The target is a PqqD family protein from Chloroflexota, and the sequence used here may be a single domain of it. Its binding site lies mostly on β-strands and the loops between them, with a helix bordering one side. Every structure and binding effect described here is a computational prediction, and none has been measured in a laboratory.

Target sequence: MNNYPIIHPGLTWRLLDGEAVIVSPVTGEIRVLNQVGAEIWQMVANDFTFAQIVSAITKQYGLSAKEAESDLSNFLVDLEDRGLISWQK

Starting design, an 88-residue minibinder: MSKIKRYVEVFEGGRRYRIIFELDDDGEFRVYIRPLDEDEEDSEEDAIDFLAELRERMGARSLRDLILMLARAAFGTEEEFEAFVRAQ

At the outset, the binder's third strand pairs with the target's backbone at G28 and I30. Its first helix lies across target T12, R14 and V23, and its second helix begins beside target L16, E19 and V21. This design is the initial lead.

The first variant carries R30->I and E44->Q and, judged against the current lead, shows diminished predicted binding. On the binder's third strand, I30 still rests against target E29 but cannot make arginine's salt bridge to it, although a like-charge approach to target R82 also disappears. In the first helix, Q44 keeps its contacts with target T12, V23 and P25 and adds a hydrogen bond to the P25 backbone. The paired edits leave the cause unresolved.

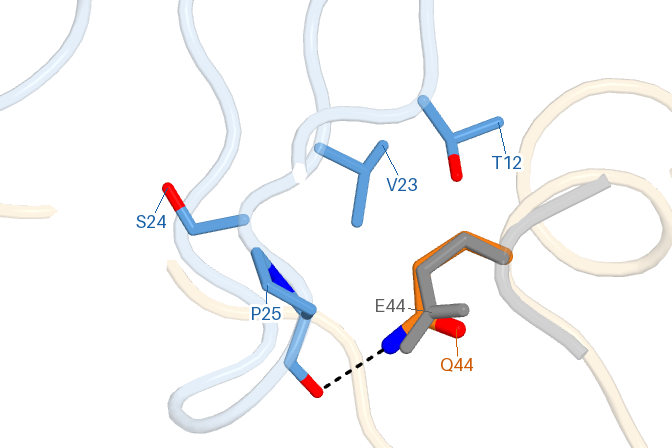
E44->Q near target T12, V23, S24 and P25, with the old side chain gray, the new one orange and the target blue. Here and below, any dashes link polar atoms that lie close in one sampled model; a bond that most other predictions lack is treated as absent in the text.

The outcome of I33->K, E44->Q and R55->L is a large predicted loss, with no reliable bound arrangement. In the lead, binder I33 pairs with the backbone of target G28 and leans on target I30, while R55 in the first helix forms a salt bridge with target D17. Placing a charge against that isoleucine is a plausible cause, though R55's charge is removed too.

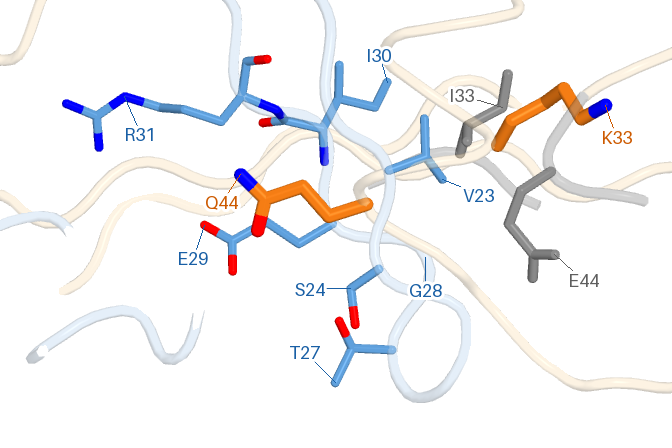
E44->Q and I33->K overlaid on the earlier pose, near target V23, S24 and T27 through R31.

For the binder carrying R34->D, A52->E and R64->K, predicted association is disfavored relative to the current lead. Strand position 34 gives up its hydrogen bond to the backbone of target T27. Helix position 52, which only grazed target L16, now brings a negative charge near target D17, and binder L63 loses touch with L16. K64, like the arginine before it, only skims target E19 and V32, so the other edits are likelier causes.

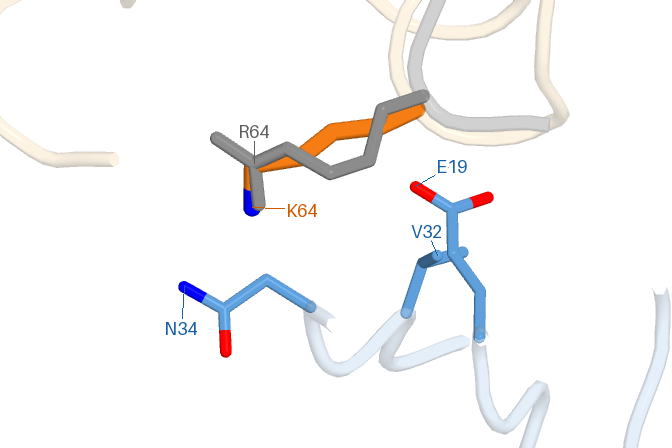
R64->K beside target E19, V32 and N34.

With E45->A and L51->Q in the binder's first helix, the predicted verdict is much worse, and the complex cannot be modelled with confidence. E45 had rested on target T12 and formed a salt bridge with target R14, while L51 lay against target I30. Removing a charge pair and making a hydrophobic contact polar could each contribute.

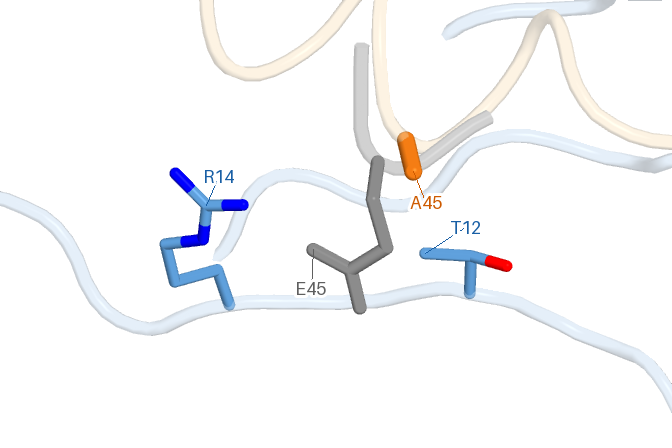
E45->A superimposed on the earlier pose, by target T12 and R14.

With the current lead as the baseline, R34->Q and E45->G lower predicted affinity. Binder Q34 no longer holds target T27. G45 has a backbone hydrogen bond to target R14, but no side chain to pair with its charge or cover T12. Glycine also tends to loosen a helix.

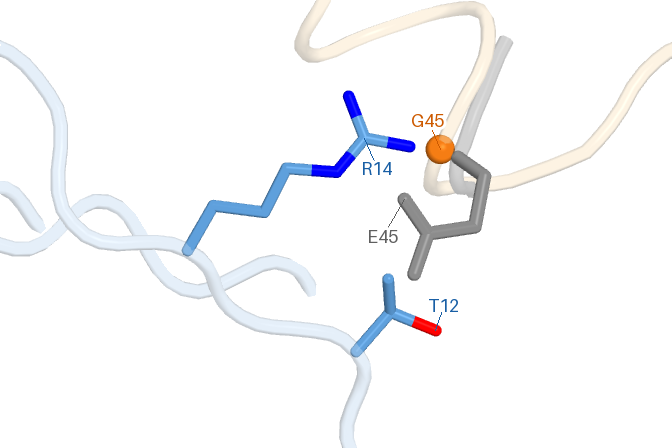
E45->G next to target T12 and R14.

Together, L63->I and I67->L in the binder's second helix confer improved predicted binding. I63 stays on target L16 and V21 but drops leucine's contact with target V32 and its backbone hydrogen bond to target E19. Position 67, previously without a lasting contact, now brushes target I30 and V32, while binder I48 leaves target V21. The contacts do not readily explain the gain, though a better overall fit is possible. Both edits enter the current lead.

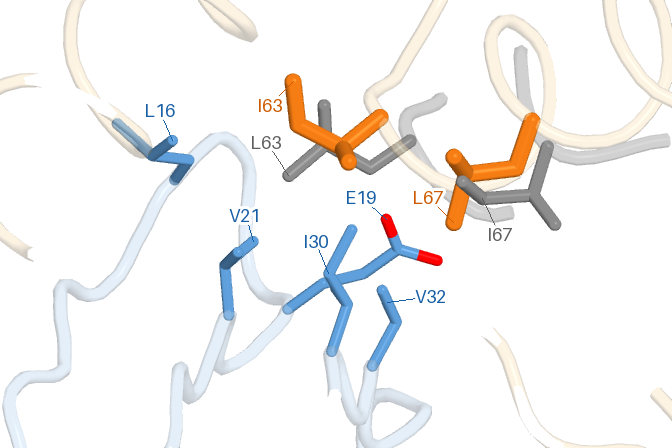
L63->I and I67->L among target L16, E19, V21, I30 and V32.

The outcome of I33->F and R34->K on the binder's third strand is a predicted loss. F33 preserves the backbone pairing with target G28 and the contact with target I30, and binder R64 gains a backbone hydrogen bond to target E19. K34, although still positive, loses the bond to target T27. Arginine's reach and hydrogen-bonding geometry may matter here, or the aromatic ring may fit less well.

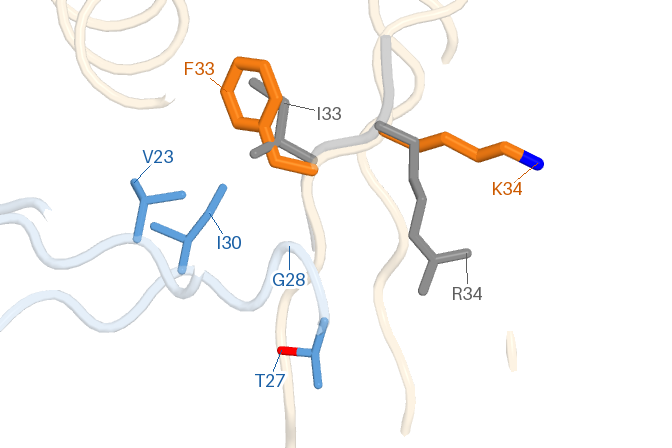
I33->F and R34->K by target V23, T27, G28 and I30.

For the binder carrying R30->Q, R34->V and S62->G, predicted association is strongly disfavored, and no dependable complex emerges. The strand edits remove the arginines that engaged target E29 and T27, and the loop edit replaces a serine that only grazed target E19. Losing polar support at both ends of the paired strand may be responsible.

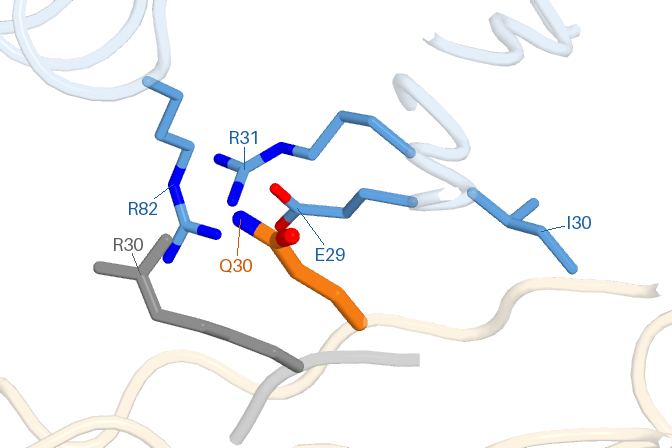
R30->Q placed on the earlier pose, near target E29, I30, R31 and R82.

With I48->A and R55->Y in the first helix, the predicted verdict is about steady. Binder A48 retains target T12 and W13 but no longer reaches R14 or V23. Y55 replaces a glancing contact with target D17 with a hydrogen bond and lies against both D17 and L16. Binder I33 and A47 take up target V23 and A52 meets R14, while binder E44 loses its contacts. Gains and losses may cancel, and the lead is unchanged.

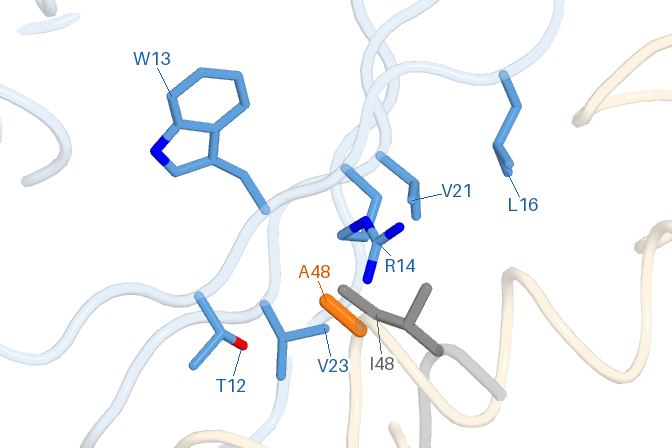
I48->A facing target T12, W13, R14, L16, V21 and V23.

Against the current lead, E45->Q and I63->L sharply lower predicted affinity. Binder Q45 still covers target T12 but loses the salt bridge to R14. L63 recovers its contacts with target V32 and E19, and binder I48 returns to target V21. Since glutamine keeps nearly the shape of glutamate, the missing charge is a suspect, but the variant also undoes part of an earlier improvement.

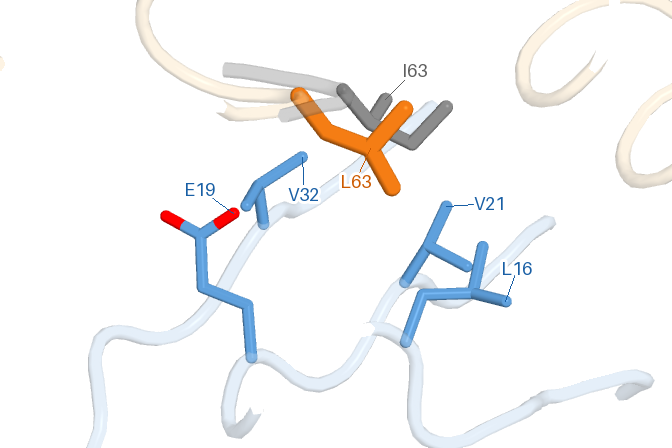
I63->L with target L16, E19, V21 and V32.

The pair I48->W and R64->N confers greatly diminished predicted binding, leaving the binder without a trustworthy placement. Binder I48 sat against target T12, W13, R14 and V23, whereas R64 had only marginal contacts with target E19 and V32. Tryptophan may be too bulky for the space under the first helix, which accepted alanine in another variant.

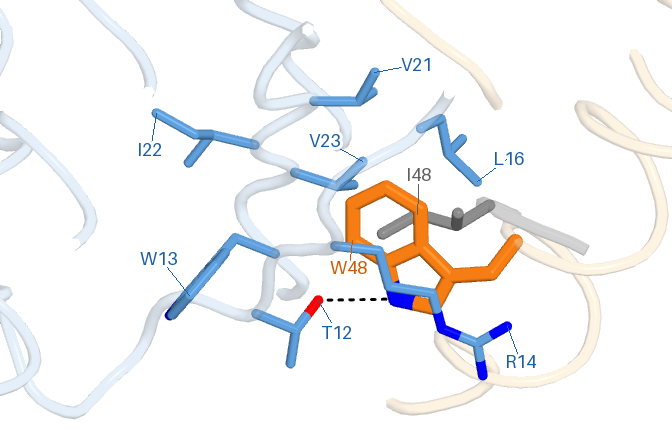
I48->W by target T12, W13, R14, L16, V21, I22 and V23.

The outcome of D42->F and G76->E, both in binder loops, is a predicted improvement. D42 made no lasting contact, but F42 lays its ring on target V23 and G28. A valine beside a glycine offers a shallow, nonpolar surface well suited to a flat ring. Position 76 stays off the target, so F42 is the likelier source, though it is not tested alone. The current lead takes both edits.

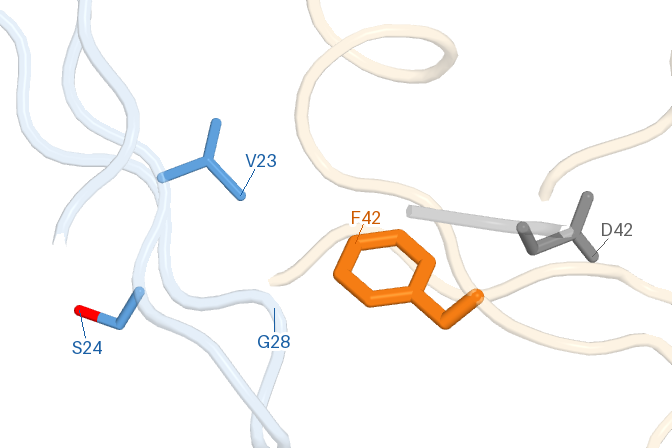
D42->F alongside target V23, S24 and G28.

For the binder carrying Y32->W, E45->D and A52->F, predicted association is strongly disfavored. On the strand, W32 keeps tyrosine's contacts with target T27, G28 and E29. The shorter D45 hydrogen-bonds to target T12 and loses the R14 salt bridge, suggesting that negative charge needs enough reach. F52 spreads over target R14, L16 and V21 while binder I63 loses L16, which may reflect crowding. New contacts elsewhere, including a salt bridge from binder R64 to target E19, do not compensate.

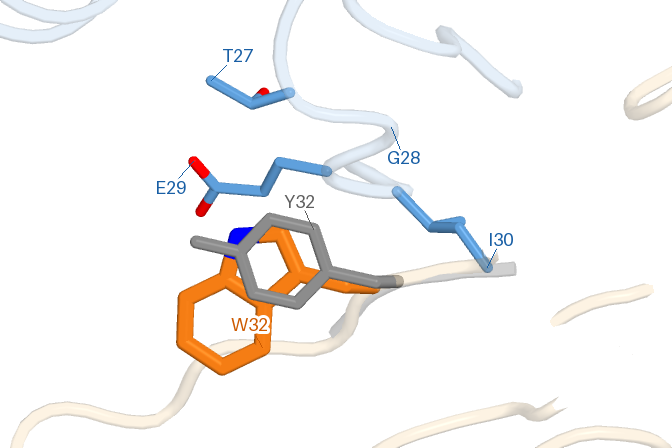
Y32->W against target T27, G28, E29 and I30.

With E28->Q and S62->T, the predicted verdict is essentially steady. On the binder's strand, Q28 gives up a salt bridge to target R82 but also ends a like-charge approach to target D78, so the effects may offset. In the loop, T62 sits more closely on target E19 than serine did. Neither edit is kept.

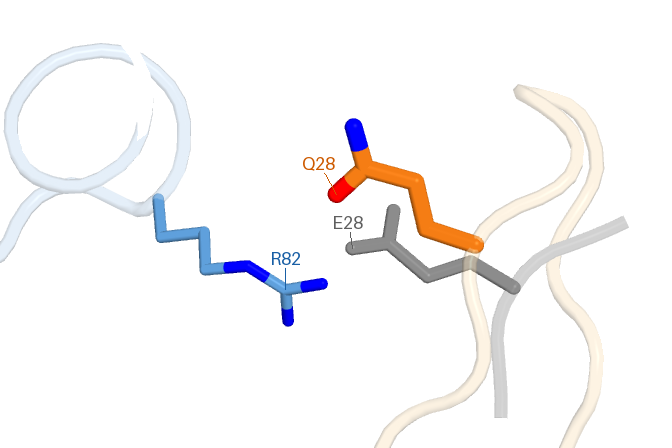
E28->Q near target R82.

Relative to the current lead, I33->K and R34->F lower predicted affinity by a wide margin, and no convincing bound model results. The binder loses both the isoleucine that rested on target I30 and the arginine that bonded to target T27. Lysine at 33 again accompanies an unresolved complex, consistent with a need for a nonpolar side chain, but losing R34 could also contribute.

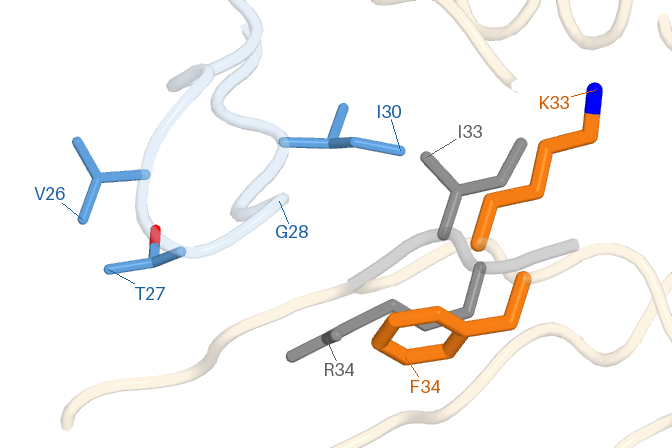
I33->K and R34->F mapped onto the earlier pose, near target V26, T27, G28 and I30.

The edits A52->G and R61->E confer diminished predicted binding. Binder A52 only brushed target L16, and loop residue R61 only brushed target D17; neither replacement keeps a contact. Such faint contacts explain little. Glycine may destabilize the first helix, or the reversed charge may be unwelcome near the acidic D17 and E19.

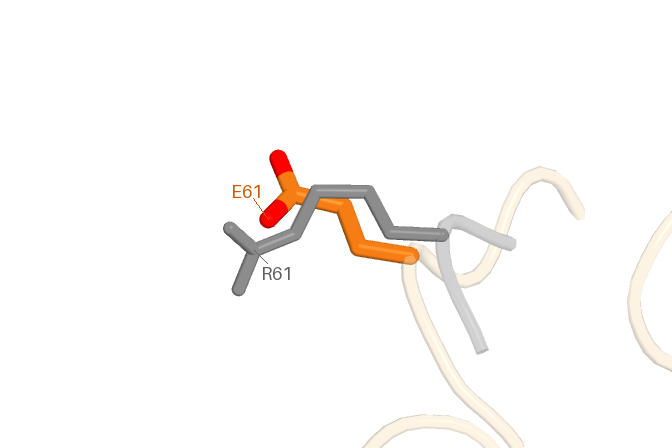
R61->E, with no target residue close enough to be drawn.

The outcome of S2->V, E44->A and R64->L is a predicted improvement. Binder position 2 stays away from the target. A44 keeps the contacts with target T12, V23 and P25 without bringing a charge to that largely nonpolar patch, and L64 retains the backbone hydrogen bond to target E19. Binder F42 now also reaches target P25, while S62 and the backbone of I63 gain hydrogen bonds to E19. The smaller, uncharged side chains may let the binder settle closer. All three edits join the current lead.

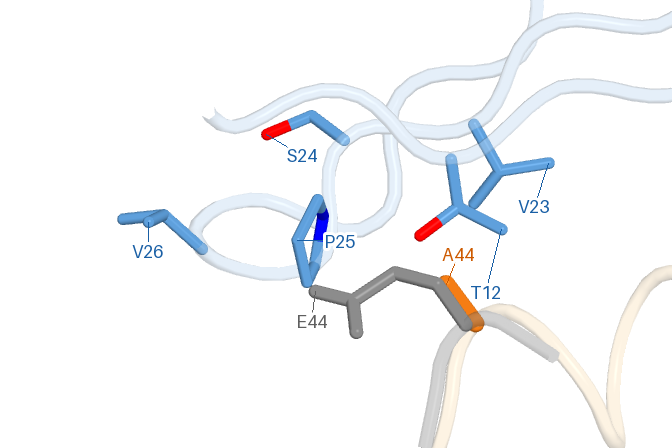
E44->A beside target T12, V23, S24, P25 and V26.

For the binder carrying V31->P and E45->A, predicted association is disfavored. Binder P31 keeps a backbone hydrogen bond and side-chain contact with target I30, although proline generally suits strands poorly. A45 loses the salt bridge to target R14 and scarcely reaches T12. Binder L51 and L67 gain contact with target I30, yet removing E45 once more coincides with a loss.

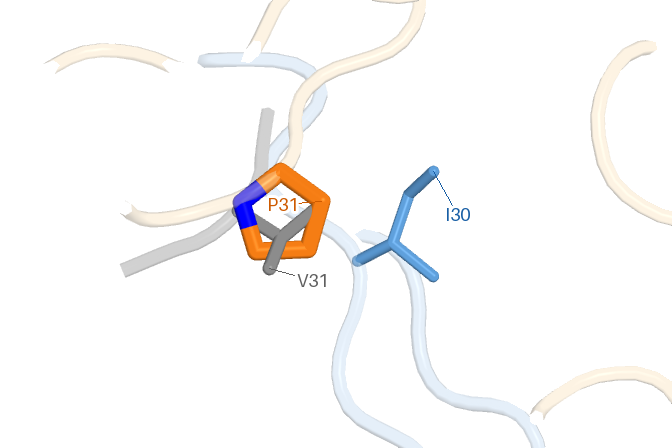
V31->P next to target I30.

With R30->I and L64->I, the predicted verdict is roughly steady. Binder I30 again forfeits the salt bridge to target E29 and avoids the like charge of R82. I64 keeps its backbone bond to target E19 and adds side-chain contact with E19, V32 and N34. Binder L51 and I63 gain contact with target I30 and V32 respectively, while binder V31 and Y32 lose some of theirs along the paired strand. The changes may balance, and the lead stands.

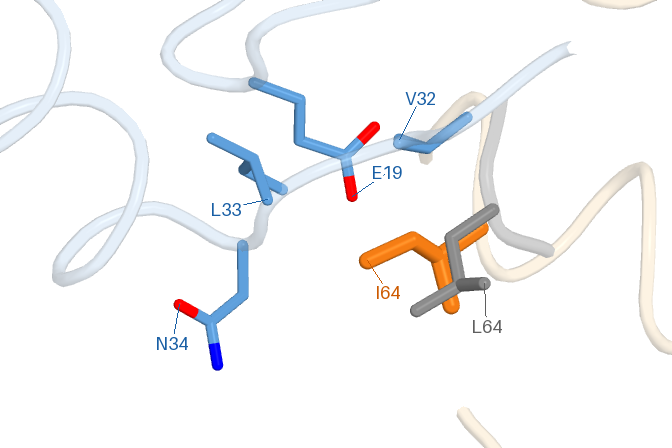
L64->I among target E19, V32, L33 and N34.

The best design overall carries S2->V, D42->F, E44->A, L63->I, R64->L, I67->L and G76->E. Its interface is modelled with confidence, and its predicted binding is far better than that of the starting design.

Final sequence: MVKIKRYVEVFEGGRRYRIIFELDDDGEFRVYIRPLDEDEEFSAEDAIDFLAELRERMGARSILDLLLMLARAAFETEEEFEAFVRAQ

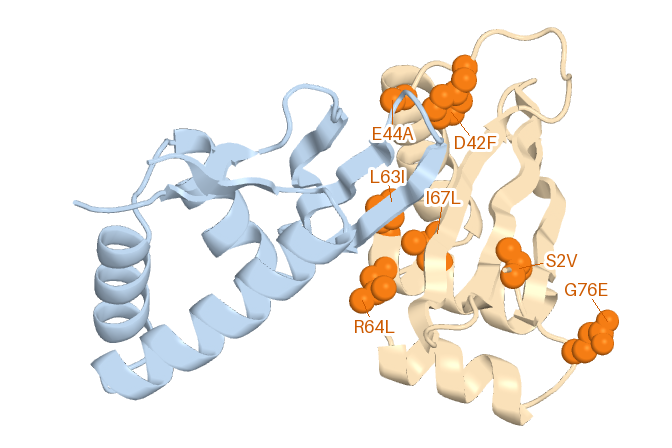
The final complex, with the target pale blue, the binder pale orange and side chains that differ from the start shown as orange spheres.

The predictions favor a binder strand paired with target G28 and I30, with aliphatic side chains at binder 31 and 33 and the aromatic Y32 over target T27 to E29. They favor glutamate at binder 45, which joins D49 in pairing with target R14: every variant that replaces E45 fares worse. The same holds for R34, although its T27 bond is not a steady feature of the final model. Both positions were only ever edited alongside others, so these preferences are inferences.

Around target T12, V23, P25 and G28, the predictions favor an aromatic ring at binder 42, a small nonpolar residue at 44 and no more bulk than isoleucine at 48. Near target L16, E19 and V21, they favor alanine at binder 52 and aliphatic residues at 63, 64 and 67, with hydrogen bonds to E19 from binder 62 through 64. The salt bridges from binder E28 and R30 appear more negotiable, as does arginine at 55, since each can be replaced in a variant of similar predicted affinity. The changes to avoid, on these predictions, are a charge at 33, large rings at 48 or 52, glycine in the first helix, and added negative charge near target D17.